The target was a toxin from Alteromonadales, possibly a single domain of it.

Target sequence: MSEYTLSNRAVDDLTRIYQYTVADFGIEQADAYLNGMQECFNLLASKPKIANNVTDIRAGYLRYLYRKHSIFFKVRTKDIFIVRVLHQQMKYELHLTS

Starting nanobody (the binder), numbered sequentially along the chain: QVKLEESGGGLVQAGGSLRLSCAASERTSNPLSMAWFRQAPGAEREFVAVILFILDQTYYADSVKGRFTISRDNAKVTVYLQMNNLKREDTAVYFCAVSDLFTQNGPPELYDYWGQGTQVTVSS

Co-folded model of the target and the binder:
Amino acid sequence: MSEYTLSNRAVDDLTRIYQYTVADFGIEQADAYLNGMQECFNLLASKPKIANNVTDIRAGYLRYLYRKHSIFFKVRTKDIFIVRVLHQQMKYELHLTS
Amino acid sequence: QVKLEESGGGLVQAGGSLRLSCAASERTSNPLSMAWFRQAPGAEREFVAVILFILDQTYYADSVKGRFTISRDNAKVTVYLQMNNLKREDTAVYFCAVSDLFTQNGPPELYDYWGQGTQVTVSS
Repeated sequence: MSEYTLSNRAVDDLTRIYQYTVADFGIEQADAYLNGMQECFNLLASKPKIANNVTDIRAGYLRYLYRKHSIFFKVRTKDIFIVRVLHQQMKYELHLTS
Repeated sequence: QVKLEESGGGLVQAGGSLRLSCAASERTSNPLSMAWFRQAPGAEREFVAVILFILDQTYYADSVKGRFTISRDNAKVTVYLQMNNLKREDTAVYFCAVSDLFTQNGPPELYDYWGQGTQVTVSS
């Protein structure tokens, strides 16, 4: 009964990730990467406690590293809300502010 | 280049069902979103439903939510629109479209390729 919902910014993040991965590694690798990330979203929806709390940067946010990208999300009553998907080397404080 | 071909339209009584199909061919890149739009006589094209490739997230216009279901065939790039409990106001030409962006209900301008359309007519 666990589901995930993507924010508008997370949808844009995923578009960029797919496009960069196609450019660097080709379509097959990009498809595989996003399939793995979708599976990760489902896992986080069912077991959000495997993620790390990042309250020092933003209250209520959890972070989970999937390969080269950090998934930032919040837990809601009926789902998890994927806020951003950012490259692990980015200064994500600047990208999590509203 | 992408060629889109819709099928499954026709005449149906109110309360009935139809299933539309949209097959994509001659692809040079994967689409990230595949959507259905519709256009009634004298109206502008309106968004109906979209499915995100790979992620399988779906989004619907409020007017069809709970009655229409968008889906796709994992084995090929074919998208379906199952339309249940059809109403007279659903009468329109239905178009499928693809985008190279993930989008949740974006305006028609975000869609790169469009099919020719298939007529759905809901009677009495």

All structures and binding outcomes were computed, and none was measured experimentally.

## Round 1

Following mutation of Q to Y at position 104, in the binder's CDR3, the target was predicted to be bound far worse than by the incumbent, at this stage the starting design. Q104 had hydrogen-bonded to the backbone of target L6 and rested against target V11. The tyrosine variant could not be placed reliably, perhaps because a bulky ring did not fit here, and was dropped.

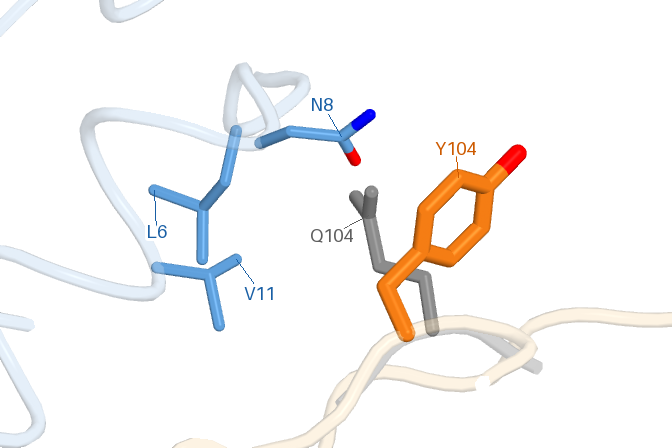
Q to Y at position 104, with the old side chain in gray, the new one in orange and target L6, N8 and V11 in blue. Each close-up shows one of several predicted models, with close polar atoms joined by dashes; only those that persist from model to model count as bonds in the text.

## Round 2

After mutation of L to F at position 55, in CDR2, predicted binding improved. L55 had contacted target Q38 and formed a backbone hydrogen bond with it. F55 made its backbone bond to target Y4 instead and lay against target L14, L34, Q38 and F41, suggesting that the ring filled a largely hydrophobic patch more completely.

Nearby, binder Q57 moved its hydrogen bond to the backbone of target Y4 and reached target L6. Binder Q104 gained contact with target N8, while binder I54 lost target Y18 and D31. This variant became the incumbent.

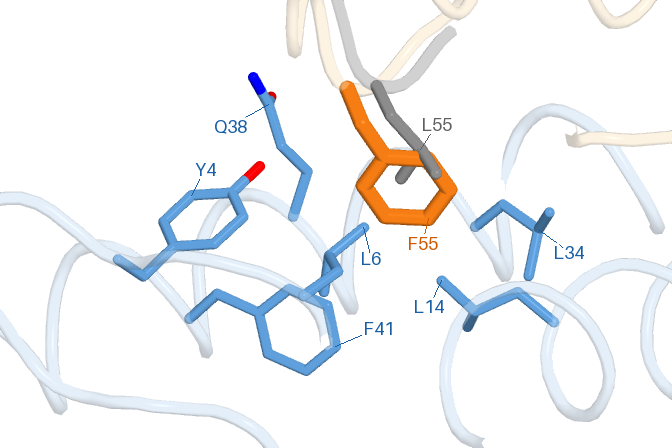
L to F at position 55, with target Y4, L6, L14, L34, Q38 and F41.

## Round 3

For D to E at position 100, in CDR3, the predicted affinity was essentially unaltered. Both acidic side chains only grazed target Q19, so the extra length apparently offered nothing. The incumbent was retained.

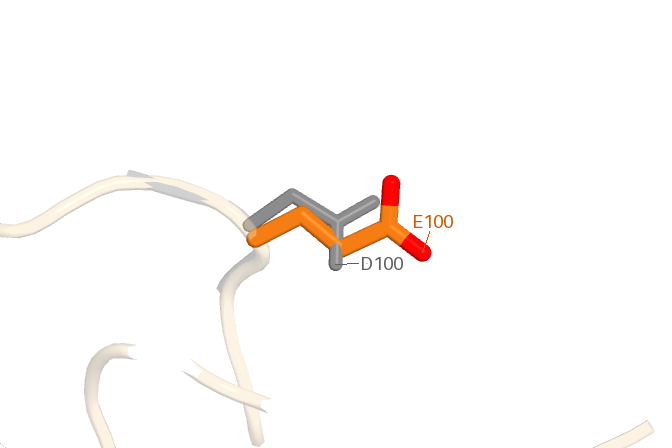
D to E at position 100, with no target residue near enough to be drawn.

## Round 4

The variant with F to S at position 102, in CDR3, was predicted to lose much of its affinity. F102 had nestled against target L14, T15 and L34, with a backbone hydrogen bond to T15. Serine gave no dependable complex, probably because a small polar group could not cover this nonpolar surface. F102 was kept.

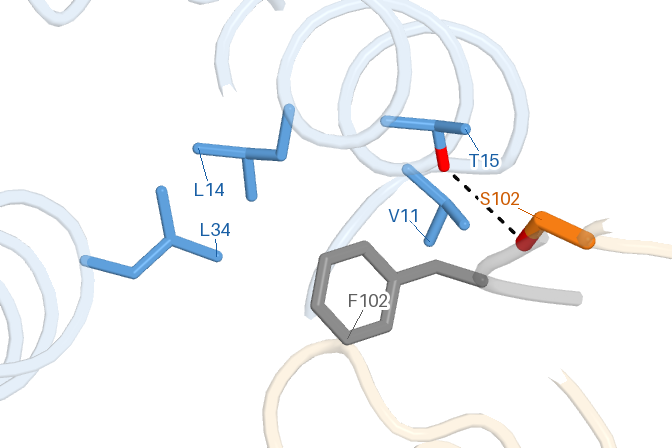
F to S at position 102, with target V11, L14, T15 and L34.

## Round 5

The form with L to S at position 32 (CDR1) and T to Y at position 103 (CDR3) performed far worse than the incumbent in the prediction. Binder L32 had leaned on target Y18, whereas binder T103 had only brushed target V11. No reliable binding mode emerged. Lost hydrophobic contact or crowding by the tyrosine could have been responsible, and both mutations were discarded.

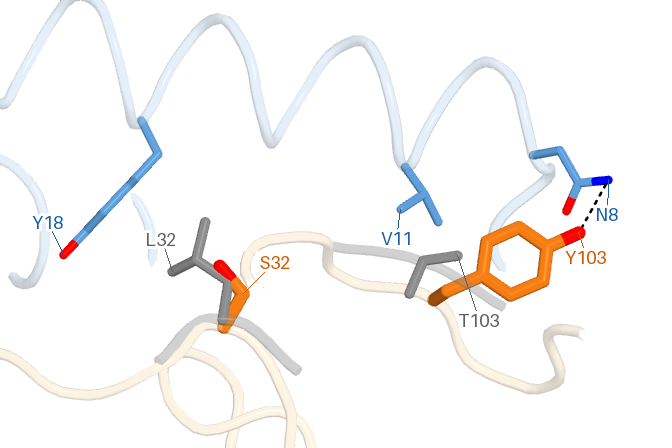
L to S at position 32 and T to Y at position 103, with target N8, V11 and Y18.

## Round 6

Following Q to T at position 104, the target was predicted to be bound about as well as by the incumbent. Threonine gave up the hydrogen bond to the backbone of target L6, formed one with target N8 and stayed against target V11. Its hydroxyl and methyl groups seemed to suit these polar and nonpolar neighbors, but the exchange was even and was not adopted.

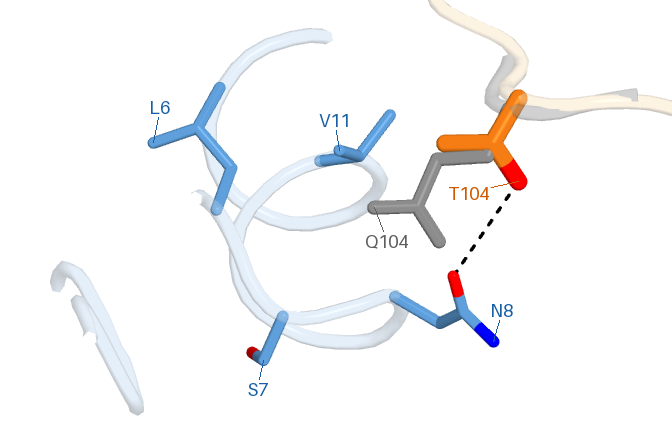
Q to T at position 104, with target L6, S7, N8 and V11.

## Round 7

After L to M at position 32 and L to P at position 52 (CDR2), modelled binding deteriorated sharply. Binder L32 had contacted target Y18, and binder L52 had lain just within reach of target L6. The variant had no convincing placement and was dropped. Proline may have distorted CDR2, although its effect could not be separated from that of methionine.

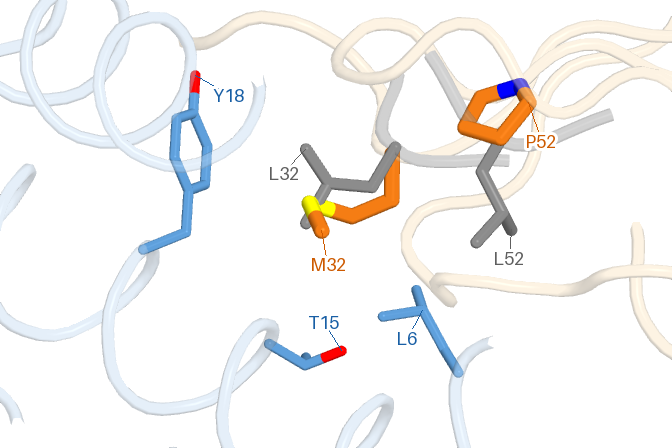
L to M at position 32 and L to P at position 52, with target L6, T15 and Y18.

## Round 8

For N to H at position 30 (CDR1) with D to E at position 100, the predicted affinity was little changed. Binder N30 had skimmed target D31, whereas H30 settled against target Y18. Binder E100 again only grazed target Q19. The new contact between rings brought no evident benefit, and the incumbent stood.

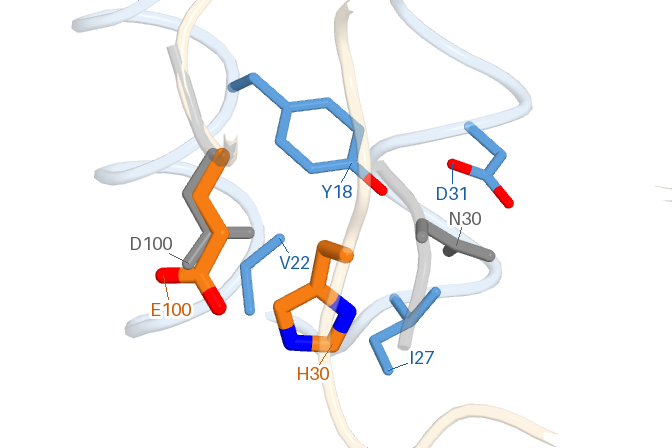
N to H at position 30 and D to E at position 100, with target Y18, V22, I27 and D31.

## Round 9

The variant with D to L at position 100 and Q to T at position 104 was expected to keep roughly the incumbent's affinity. Binder L100 lost the faint contact with target Q19, while binder T104 again bonded to target N8 and touched V11. The charge at position 100 thus appeared dispensable. Neither mutation was carried forward.

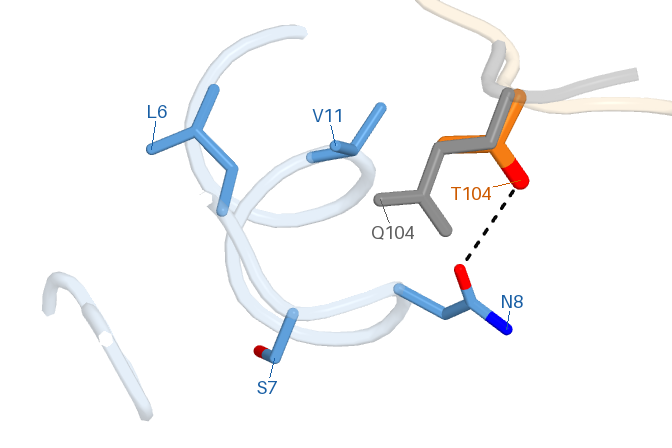
Q to T at position 104, with target L6, S7, N8 and V11.

## Round 10

The form with Q to F at position 57 (CDR2) and Q to L at position 104 fared far worse than the incumbent in the prediction. These glutamines had hydrogen-bonded to the backbone of a target strand, at Y4 and L6 respectively. Neither replacement side chain could form such bonds, which may explain why no trustworthy complex was obtained, though neither was tested alone. Both were discarded.

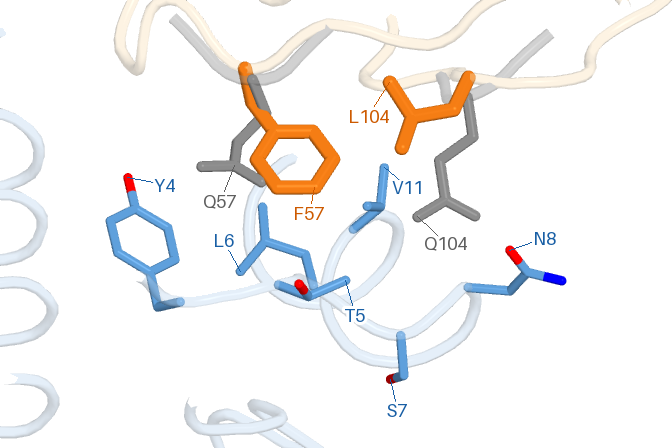
Q to F at position 57 and Q to L at position 104, laid onto the earlier design's pose, with target Y4, T5, L6, N8 and V11.

## Round 11

Following F to N at position 102, the target was predicted to be bound far worse than by the incumbent. As with serine, the binder could not be positioned reliably. A polar amide was presumably a poor substitute for the ring against target L14, T15 and L34, and F102 stayed.

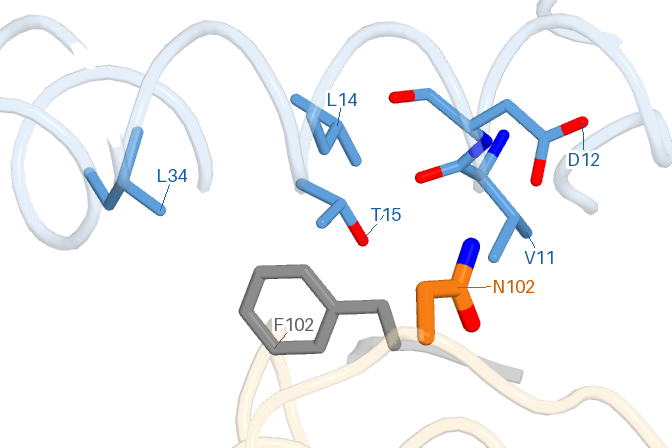
F to N at position 102, laid onto the earlier design's pose, with target V11, L14, T15 and L34.

## Round 12

After F to L at position 55 and D to R at position 100, predicted binding remained comparable. Binder L55 made backbone hydrogen bonds with target Y4 and Q38 and still touched L34 and Q38, but did not reach L14 or F41. Binder R100 only brushed target T15 and Q19. Binder I54 regained target D31, while binder Q57 and Q104 lost their close fit against target L6 and N8, respectively.

Given round 2, a decline might have been expected. Arginine may have compensated, but the contacts did not show how. The incumbent kept F55 and D100.

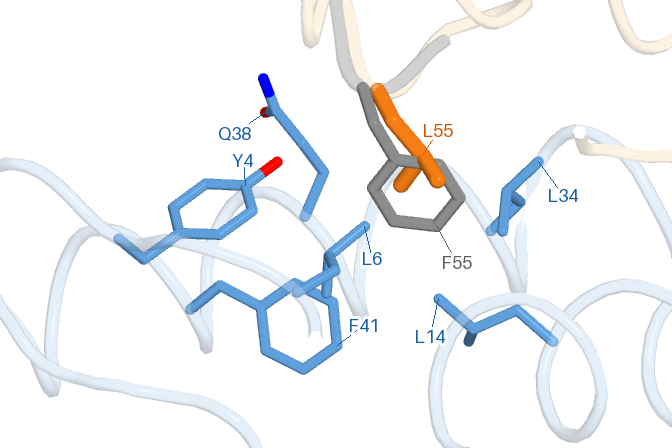
F to L at position 55, with target Y4, L6, L14, L34, Q38 and F41.

## Round 13

For L to I at position 101 (CDR3) with Q to T at position 104, the predicted affinity improved. Binder I101 rested on target T15, as leucine had, and binder T104 traded the bond to the target L6 backbone for one to N8. Because threonine alone had been neutral, the gain may have come from the β-branched isoleucine or from the pairing; the contacts did not settle this. Both mutations joined F55 in the new incumbent.

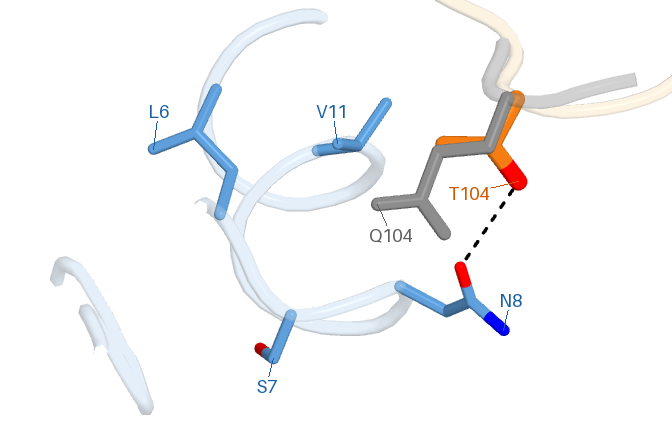
Q to T at position 104, with target L6, S7, N8 and V11.

## Round 14

The variant with N to G at position 30 and E to A at position 109 (CDR3) was predicted to keep about the same affinity. Neither original residue had held a persistent contact. Binder G30 only skimmed target Y18, and binder A109 stayed clear. The hydrogen bond from binder T104 to target N8 disappeared at no evident cost, suggesting that it was not essential. The incumbent was retained.

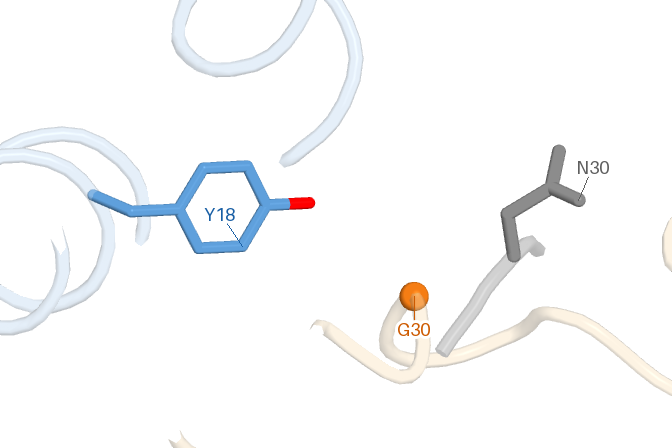
N to G at position 30, with target Y18.

## Round 15

The form with D to L at position 100 performed on a par with the incumbent in the prediction. Leucine, like aspartate, lay at the very edge of target Q19, probably too far out for its hydrophobicity to matter. It was not adopted.

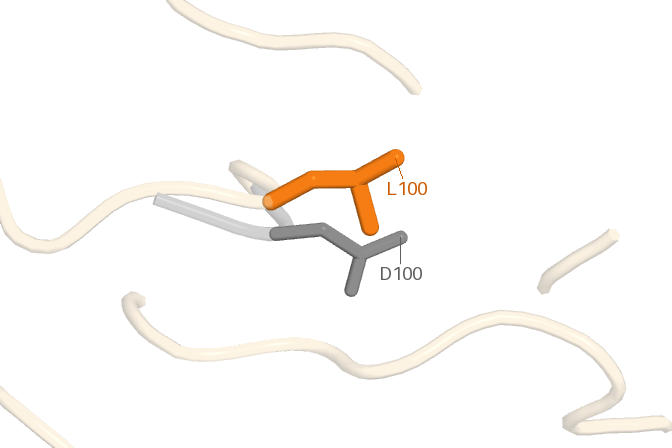
D to L at position 100, with no target residue near enough to be drawn.

## Round 16

Following S to P at position 29 (CDR1) and D to L at position 100, the target was predicted to be bound about as well as by the incumbent. Neither serine nor proline engaged the target steadily, and binder L100 remained marginal to target Q19. Binder N30 picked up a contact with target I27, without apparent benefit. The incumbent stood.

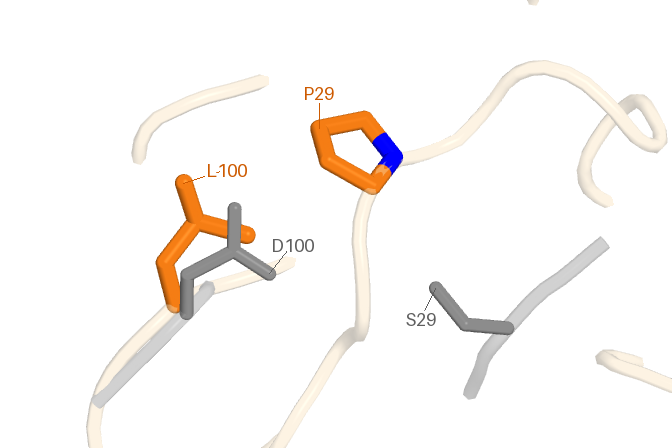
S to P at position 29 and D to L at position 100, with no target residue near enough to be drawn.

## Round 17

After I to H at position 101 and F to E at position 102, modelled binding deteriorated severely. The original pair had covered target T15, with binder F102 extending to target L14 and L34. No credible complex was obtained, and the variant was dropped. A charge facing those leucines was a plausible cause, though histidine may have contributed.

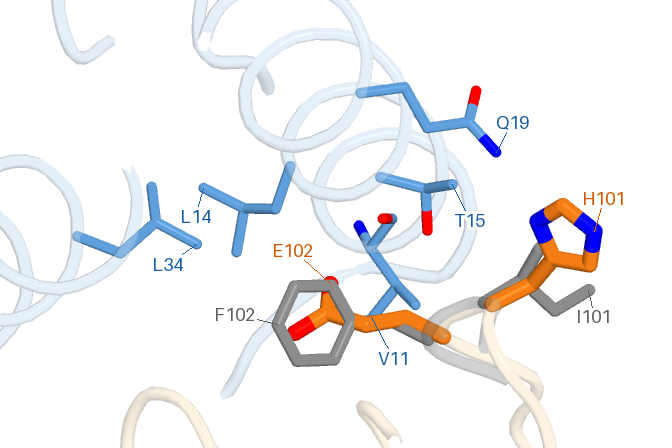
I to H at position 101 and F to E at position 102, laid onto the earlier design's pose, with target L14, T15, Q19 and L34.

## Round 18

For Y to I at position 59 (CDR2) with F to W at position 102, the predicted affinity was severely compromised. Binder Y59 had only fringed target L6 and V11, and the variant could not be placed with confidence. Tryptophan may have been too large for the space beside target L14, T15 and L34, but the loss of Y59 could also have mattered. Both were discarded.

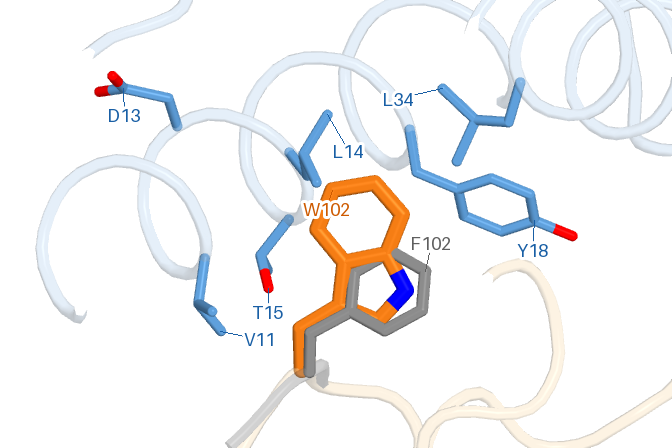
F to W at position 102, laid onto the earlier design's pose, with target V11, L14, T15, Y18 and L34.

## Round 19

The variant with I to V at position 54 (CDR2) and Y to I at position 59 was predicted to lose much of its affinity. Binder V54 kept the isoleucine's contacts with target L34, N35 and Q38, while binder I59 made no lasting contact. Binder Q57 left target Y4 and bonded to the backbone of L6 instead. Binder T104 lost target V11, which binder F102 now touched, and binder S29 reached target I27.

The mutation shared with round 18 hinted that Y59 supported the neighboring contacts, but it was never tested alone. The incumbent was retained.

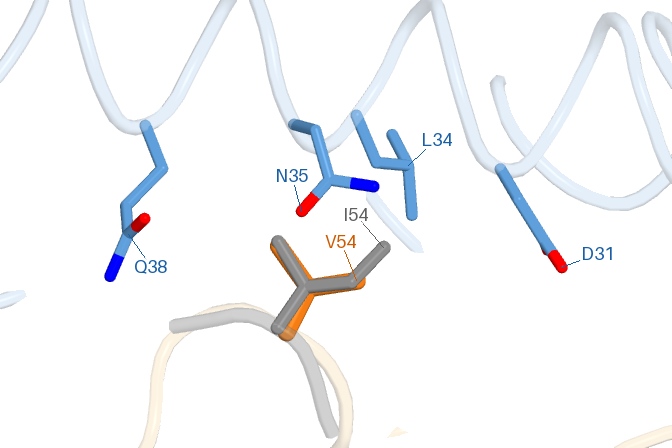
I to V at position 54, with target D31, L34, N35 and Q38.

## Final design and preferences of the target

The best design came from round 13 and carried L to F at position 55, L to I at position 101 and Q to T at position 104. It had a confidently modelled interface and was predicted to bind far better than the starting design.

Final sequence: QVKLEESGGGLVQAGGSLRLSCAASERTSNPLSMAWFRQAPGAEREFVAVILFIFDQTYYADSVKGRFTISRDNAKVTVYLQMNNLKREDTAVYFCAVSDIFTTNGPPELYDYWGQGTQVTVSS

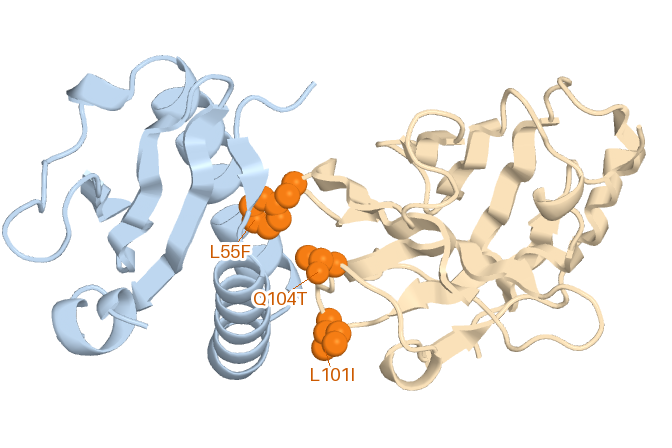
The whole final complex, with the target in pale blue, the binder in pale orange and the side chains that differ from the start as orange spheres.

The predictions favored phenylalanines at binder positions 55 and 102, against the nonpolar helical surface around target L14 and L34. F55 also reached target L6, Q38 and F41, while F102 and the aliphatic I101 covered target T15. The evidence was firmest for F102, since leucine at 55 was tolerated alongside R100. Binder L32, F53 and I54 bordered this core, against target Y18, D31 and L34/N35/Q38, respectively.

Toward the target strand, the predictions favored retaining binder Q57, bonded to the backbone of target Y4, and a modestly sized polar residue at 104, beside target N8 and V11. Glutamine or threonine served there, with the best design pairing T104 and I101. Substitutions at binder positions 29, 30, 100 and 109 made little predicted difference.

The clearest changes to avoid were small polar residues at binder position 102 and tyrosine at 104. Replacements of binder L32, L52, I54, Q57, Y59 or T103, histidine at 101, glutamate or tryptophan at 102, and leucine at 104 were also disfavored, though only as members of pairs.